Target, a J domain-containing protein (possibly a single domain of it): MNDYFKDEISKYIFYLVELKGKLQLDFLGVNITHYSNKKVAERWYKEIVKLIHPDKCNHPKATEAMQALEKLYSGMK

Starting binder, a 122-residue nanobody: QVQLVESGGGVVQAGGSLRLSCAASGSTSSILLWAWYRQAPGNVRRLVAAISAKTGTTNYEDSVRGRFTISRDNAENTVSLQMNSLKPEDTAIYYCNVRSRSGSGGGWSVSWGQGTQVTVSS

Computed backbone of the complex, before any changes:
Amino acid sequence: MNDYFKDEISKYIFYLVELKGKLQLDFLGVNITHYSNKKVAERWYKEIVKLIHPDKCNHPKATEAMQALEKLYSGMK
Amino acid sequence: QVQLVESGGGVVQAGGSLRLSCAASGSTSSILLWAWYRQAPGNVRRLVAAISAKTGTTNYEDSVRGRFTISRDNAENTVSLQMNSLKPEDTAIYYCNVRSRSGSGGGWSVSWGQGTQVTVSS
Repeated sequence: MNDYFKDEISKYIFYLVELKGKLQLDFLGVNITHYSNKKVAERWYKEIVKLIHPDKCNHPKATEAMQALEKLYSGMK
Repeated sequence: QVQLVESGGGVVQAGGSLRLSCAASGSTSSILLWAWYRQAPGNVRRLVAAISAKTGTTNYEDSVRGRFTISRDNAENTVSLQMNSLKPEDTAIYYCNVRSRSGSGGGWSVSWGQGTQVTVSS
């Protein structure tokens, strides 16, 4: 597996599991358009799911990261 | 690659204060996130506080919010943790941590200091 791919997965899992609040949103690239444009939010969500979905990675915190992602996405519509 | 050196640990009575410092060297312009972690005896290493190098936005573990303050100095390449109203439960090894942009592929690197002991006596 390419080290860049593993690093990207672990990066997003760190953002979702370890950070919270504004710092978390900043690193996840979330801004006001995610809350006002359903297509922006859906595209953002799908891009992260591609990286951290259990079929794509074996990271021990992947499930926890998915739960955090779902919670954030639910607030976008 | 970033190297980290912590200082400021020690023994202090409950209710006292300590200020931890961490100096970074090497590829410091690539630093994205400064953090302090701690590990108490018998426990896993946990995030205490973090600060964005770019924006200065902070995040704190609930048990330290209002008592600890993380700050960074981009010109000096340092991060500090001001610890006030210390409690015996704050006793731990404190580790400086940075996360840096690595190469062009969207990856990152993680660097750790060797740790500094903080002991809060009753």

The site is largely helical, with hydrophobic Phe14, Tyr15, Leu23 and Phe27 alongside charged residues such as Lys11, Lys20, Lys22 and Asp26. Numbering is sequential along each chain, not by an antibody scheme. All structures and binding changes here are computed, and none is measured in the laboratory. Each trial is compared with the baseline, the best design so far.

Trial 1 puts phenylalanine in place of the binder's Ser52, in CDR2, and is predicted to be severely damaging. The serine only grazes the target's Leu23 and Phe27, and the variant has no reliable bound pose. There may be too little room here for a rigid ring.

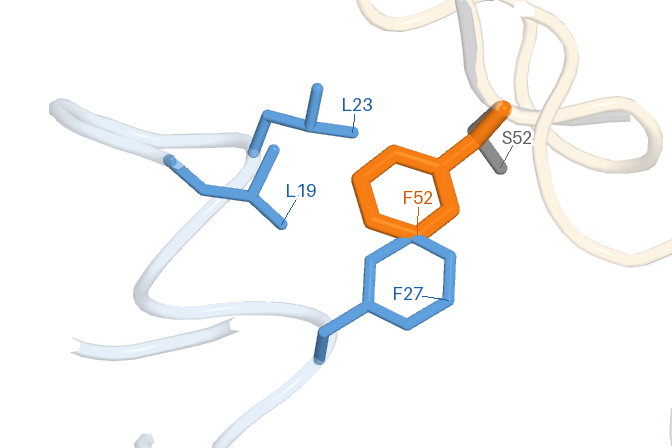
Phenylalanine in place of Ser52, overlaid on the baseline pose near Leu19, Leu23 and Phe27, with the old side chain gray, the new one orange and target residues blue. Throughout, dashed lines are the polar contacts of just the one model drawn; the text follows the consensus of the predictions, so the two can differ.

Trial 2 places tyrosine at Arg99 and aspartate at Trp108, both in CDR3, and is expected to reduce affinity sharply. In the baseline, Arg99 rests on the target's Phe14, and Trp108 on Lys11, Phe14 and Tyr15. No dependable pose remains. Trading a broad aromatic surface for a small charge is a plausible cause, though the mutations are not separated.

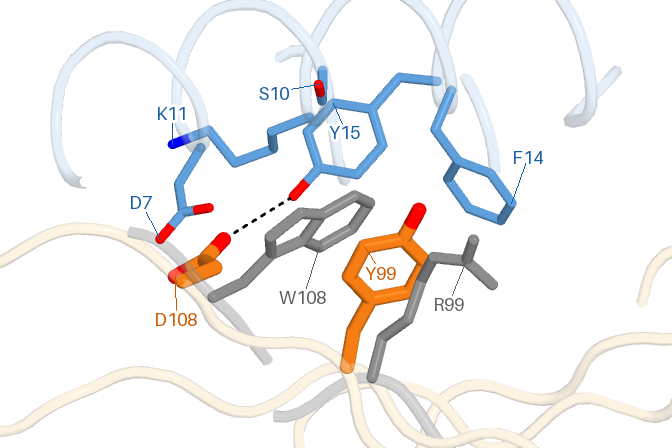
Tyrosine at 99 and aspartate at 108, with target Lys11, Phe14 and Tyr15.

In trial 3, serine replaces Thr57 in CDR2, and the predicted effect is negative. Threonine lies against the target's Lys22 and Leu23, while serine keeps only Leu23, suggesting that the methyl group supplies useful packing.

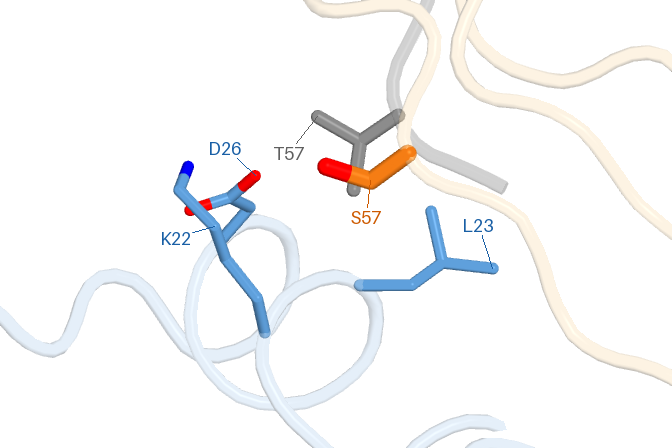
Serine in place of Thr57, with target Lys22, Leu23 and Asp26.

Tyrosines in place of both Thr57 and Arg99, in trial 4, are expected to reduce affinity. Both keep the old contacts, with Tyr57 also reaching the target's Asp26 and Tyr99 its Phe5. The binder shifts, bringing Asn59 onto Leu19 and Val110 onto Phe5, but Gly106 loses its backbone hydrogen bond to Lys11. The added packing may not repay that displacement.

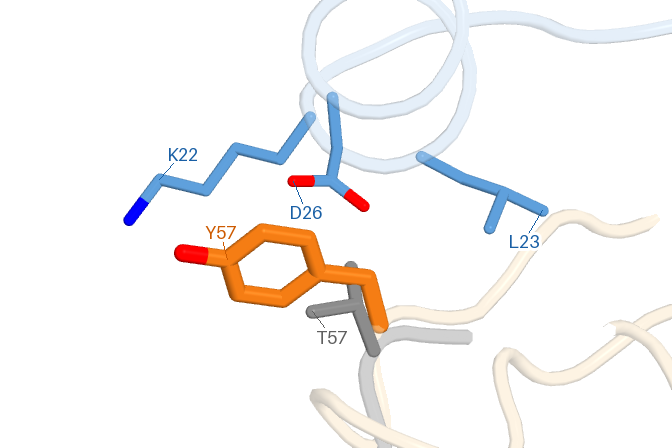
Tyrosine in place of Thr57, with target Lys22, Leu23 and Asp26.

Trial 5, tyrosine in place of Asn59 in CDR2, is predicted to be damaging. Either side chain meets the target's Lys20 and Leu23, but the pose moves and Thr57 gains a hydrogen bond to Asp26. These contacts do not explain the decline.

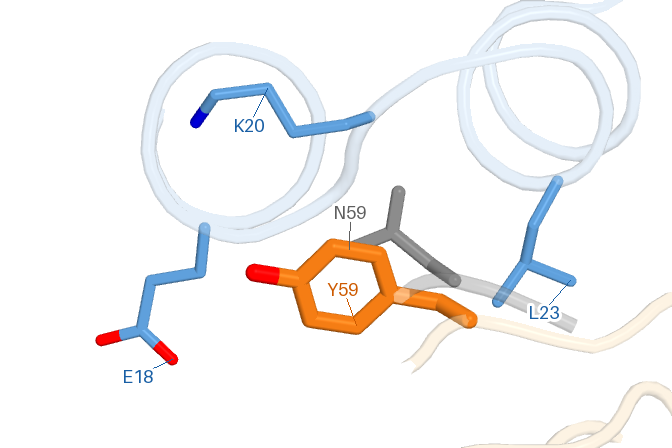
Tyrosine in place of Asn59, with target Glu18, Lys20 and Leu23.

For trial 6, phenylalanine replaces Trp108 and tyrosine replaces Val110, with a strongly negative predicted effect. Val110 has no stable target contact in the baseline, and the variant cannot be placed with confidence. A smaller ring at 108 may cover Lys11, Phe14 and Tyr15 poorly, or the new tyrosine may disturb CDR3.

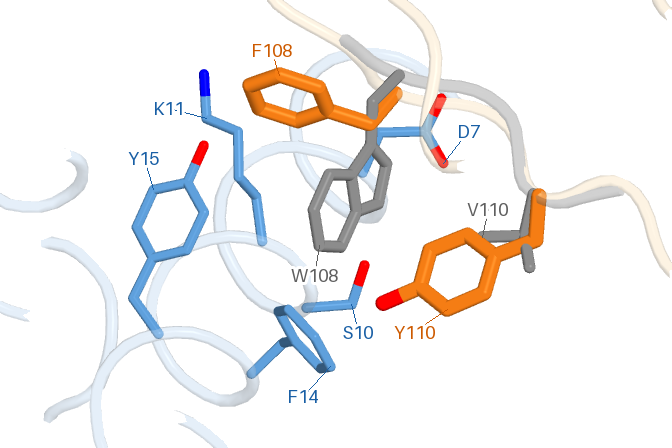
Phenylalanine at 108 and tyrosine at 110, overlaid on the baseline pose near target Lys11, Phe14 and Tyr15.

Trial 7 combines isoleucine in place of Ser52 with proline in place of Asn59, and is expected to reduce affinity greatly. No credible pose emerges. Isoleucine could crowd the target's Leu23 and Phe27, while proline could distort the binder's backbone beside Lys20.

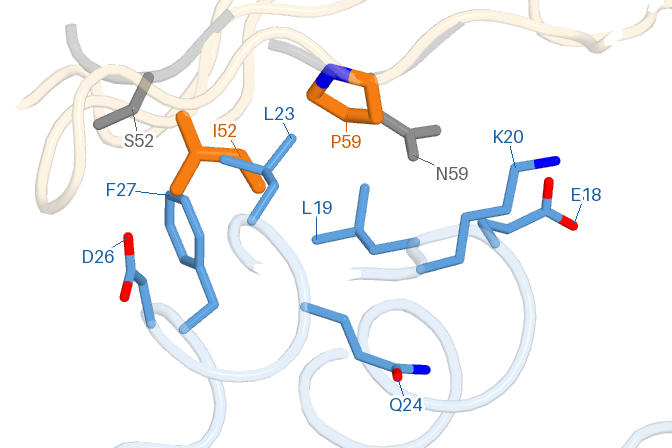
Isoleucine at 52 and proline at 59, overlaid on the baseline pose near target Lys20, Leu23 and Phe27.

Isoleucines replace Leu32 and Leu33 of CDR1 in trial 8, and the predicted effect is negative. Position 32 stays on the target's Phe27, and Asn59 picks up Leu19. Position 33 keeps Phe14 and Phe27 but loses Leu23, so branching nearer the backbone may fit this hydrophobic patch less well.

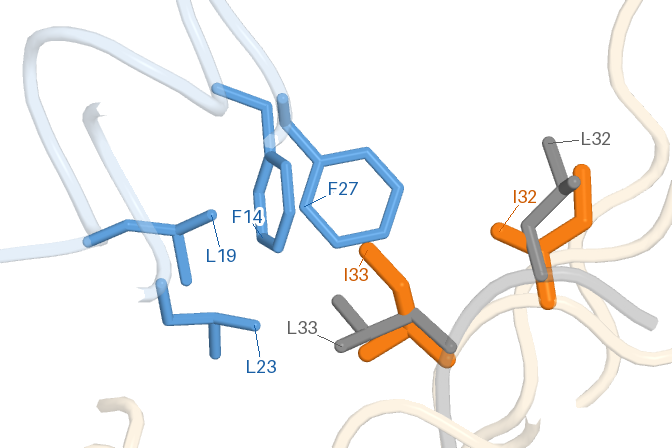
Isoleucines at 32 and 33, with target Phe14, Leu23 and Phe27.

Trial 9 puts methionine in place of Asn59 and arginine in place of Gly106, and is expected to enhance affinity. Met59 retains the target's Lys20 and Leu23 and adds Leu19, as suits a flexible, nonpolar chain. Arg106 exchanges the backbone hydrogen bond to Lys11 for packing and a hydrogen bond with Tyr4. Either mutation could be responsible, and both enter the baseline.

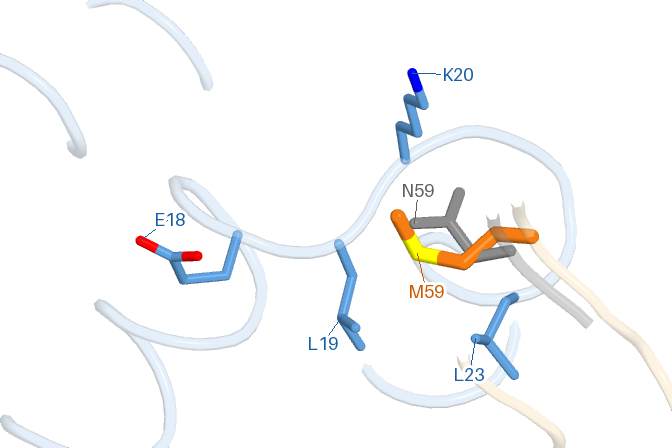
Methionine in place of Asn59, with target Leu19, Lys20 and Leu23.

In trial 10, lysine in place of Ser52 and asparagine in place of Thr57 are predicted to be damaging. Lys52 lies along the target's Leu23 and Phe27 and forms a salt bridge with Asp26, to which Asn57 hydrogen-bonds. However, position 57 gives up Lys22 and Leu23, and Leu32 leaves Phe27. The polar gains apparently do not offset the lost packing.

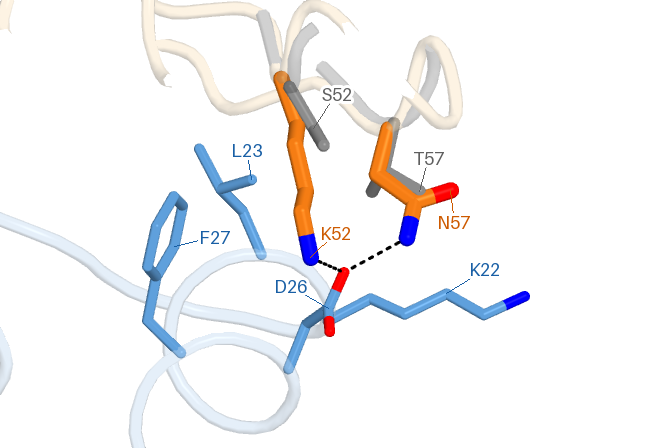
Lysine at 52 and asparagine at 57, with target Lys22, Leu23, Asp26 and Phe27.

Lysine in place of Leu33, in trial 11, has a strongly negative predicted effect. Leucine sits among the target's Phe14, Leu23 and Phe27, and the variant finds no reliable pose, probably because a charge is costly to bury there.

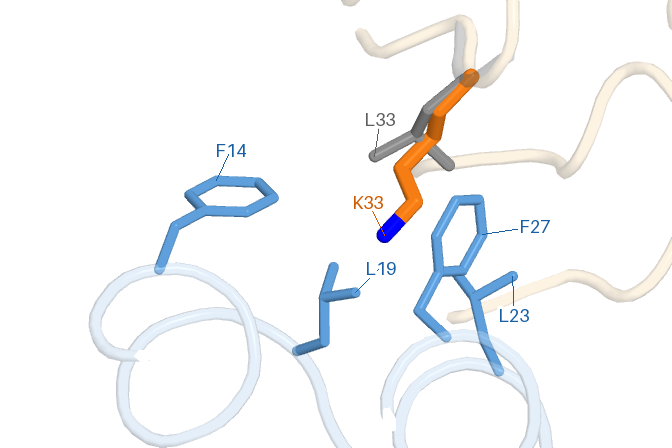
Lysine in place of Leu33, overlaid on the baseline pose near target Phe14, Leu23 and Phe27.

Trial 12 substitutes leucine for Ser52 and is expected to reduce affinity steeply. As with phenylalanine, the bound pose becomes uncertain. The space beside the target's Leu23 and Phe27 seems to exclude ringed or branched hydrophobic groups, whereas slender lysine can reach out to Asp26.

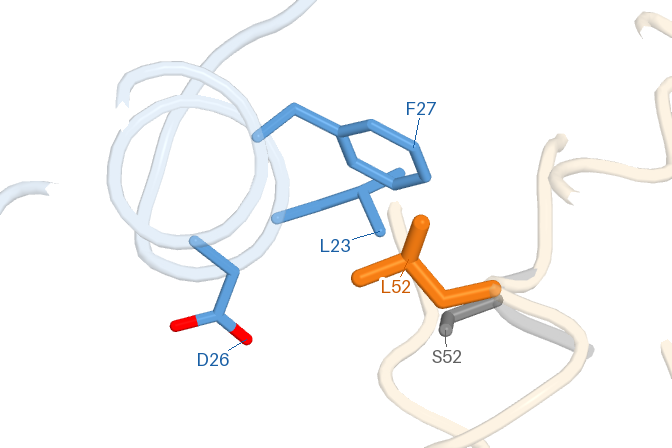
Leucine in place of Ser52, overlaid on the baseline pose near target Leu23, Asp26 and Phe27.

Histidine in place of Gly107 in CDR3, trial 13, is predicted to be advantageous. Glycine only brushes the target's Asp7, Glu8 and Lys11, whereas histidine settles against Lys6 and Asp7. Its polar ring likely adds contact surface that suits this charged loop. The mutation joins the baseline.

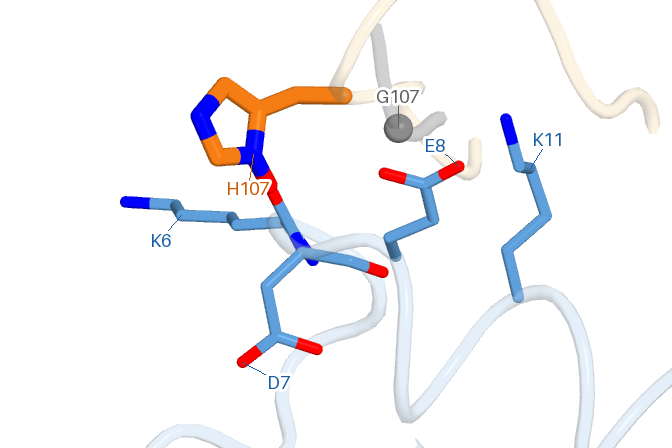
Histidine in place of Gly107, with target Lys6, Asp7, Glu8 and Lys11.

Trial 14 pairs isoleucine in place of Leu33 with aspartate in place of Gly105, and is expected to reduce affinity. Ile33 loses the target's Phe14 and Leu23, keeping only Phe27. Asp105, like the glycine, hardly reaches Lys11 and forms no salt bridge. The thinner packing at 33 is the likelier cause, echoing trial 8.

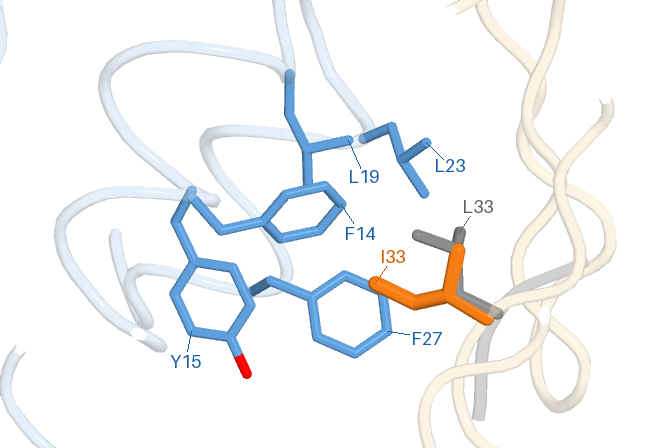
Isoleucine in place of Leu33, with target Phe14, Leu23 and Phe27.

With tyrosine in place of Leu33, trial 15 is predicted to be severely damaging. The leucine's fit against the target's Phe14, Leu23 and Phe27 gives way to an unresolved pose. Tyrosine may be too large, or its hydroxyl too polar, for this patch.

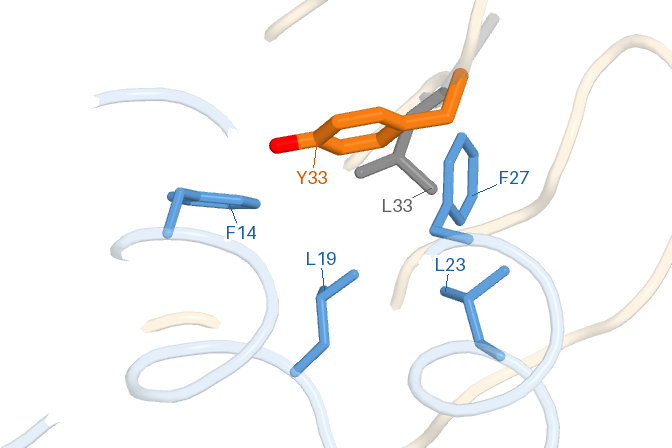
Tyrosine in place of Leu33, overlaid on the baseline pose near target Phe14, Leu23 and Phe27.

Trial 16 places tyrosine at Leu32 and lysine at Arg99, and the predicted effect is negative. Tyr32 only skims the target's Phe27, where leucine packs, while Lys99 stays on Phe14. The binder's Tyr37 gains a hydrogen bond to Glu18. Looser contact with Phe27 may explain the result, but neither mutation is isolated.

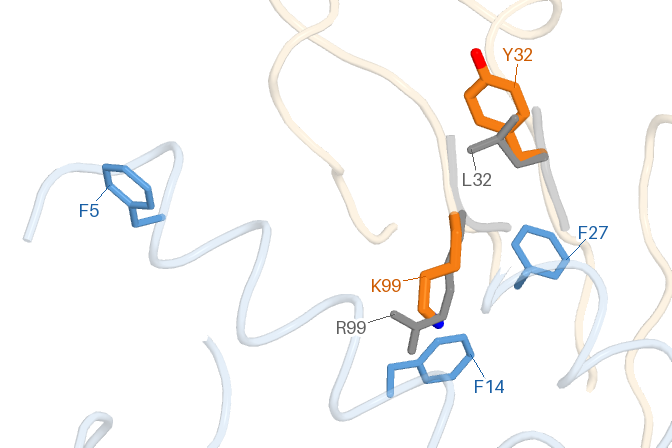
Tyrosine at 32 and lysine at 99, with target Phe5, Phe14 and Phe27.

The best design overall carries Met59, Arg106 and His107: QVQLVESGGGVVQAGGSLRLSCAASGSTSSILLWAWYRQAPGNVRRLVAAISAKTGTTMYEDSVRGRFTISRDNAENTVSLQMNSLKPEDTAIYYCNVRSRSGSGRHWSVSWGQGTQVTVSS

Its interface is modelled with confidence, and its predicted binding is far better than that of the starting nanobody. The contact between Arg106 and Tyr4 is not among its steady interactions, leaving the arginine's role uncertain.

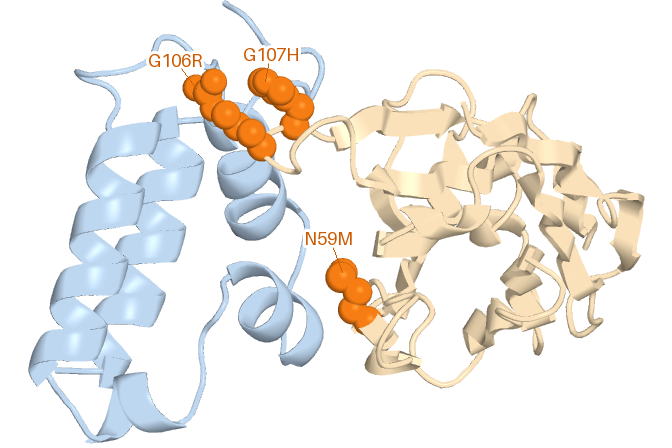
The final complex, with the target pale blue, the binder pale orange and side chains that differ from the start as orange spheres.

For this target, the predictions favor a closely fitted hydrophobic center: binder Leu33 against Phe14, Leu23 and Phe27, Leu32 on Phe27, and the broad ring of Trp108 across Lys11, Phe14 and Tyr15, with Arg99 also on Phe14. In CDR2 they favor a small residue at 52, threonine at 57 against Lys22 and Leu23, and flexible methionine at 59, at least alongside Arg106. Histidine at 107 extends the interface to Lys6 and Asp7. From the framework, Leu47 rests on Glu18, while Asp62 and the Tyr60 backbone hold Lys20, though these positions are untested. The predictions disfavor bulky hydrophobic groups at 52, charged, aromatic or beta-branched residues at 33, tyrosine at 59, and new polar bonds gained at the expense of existing packing.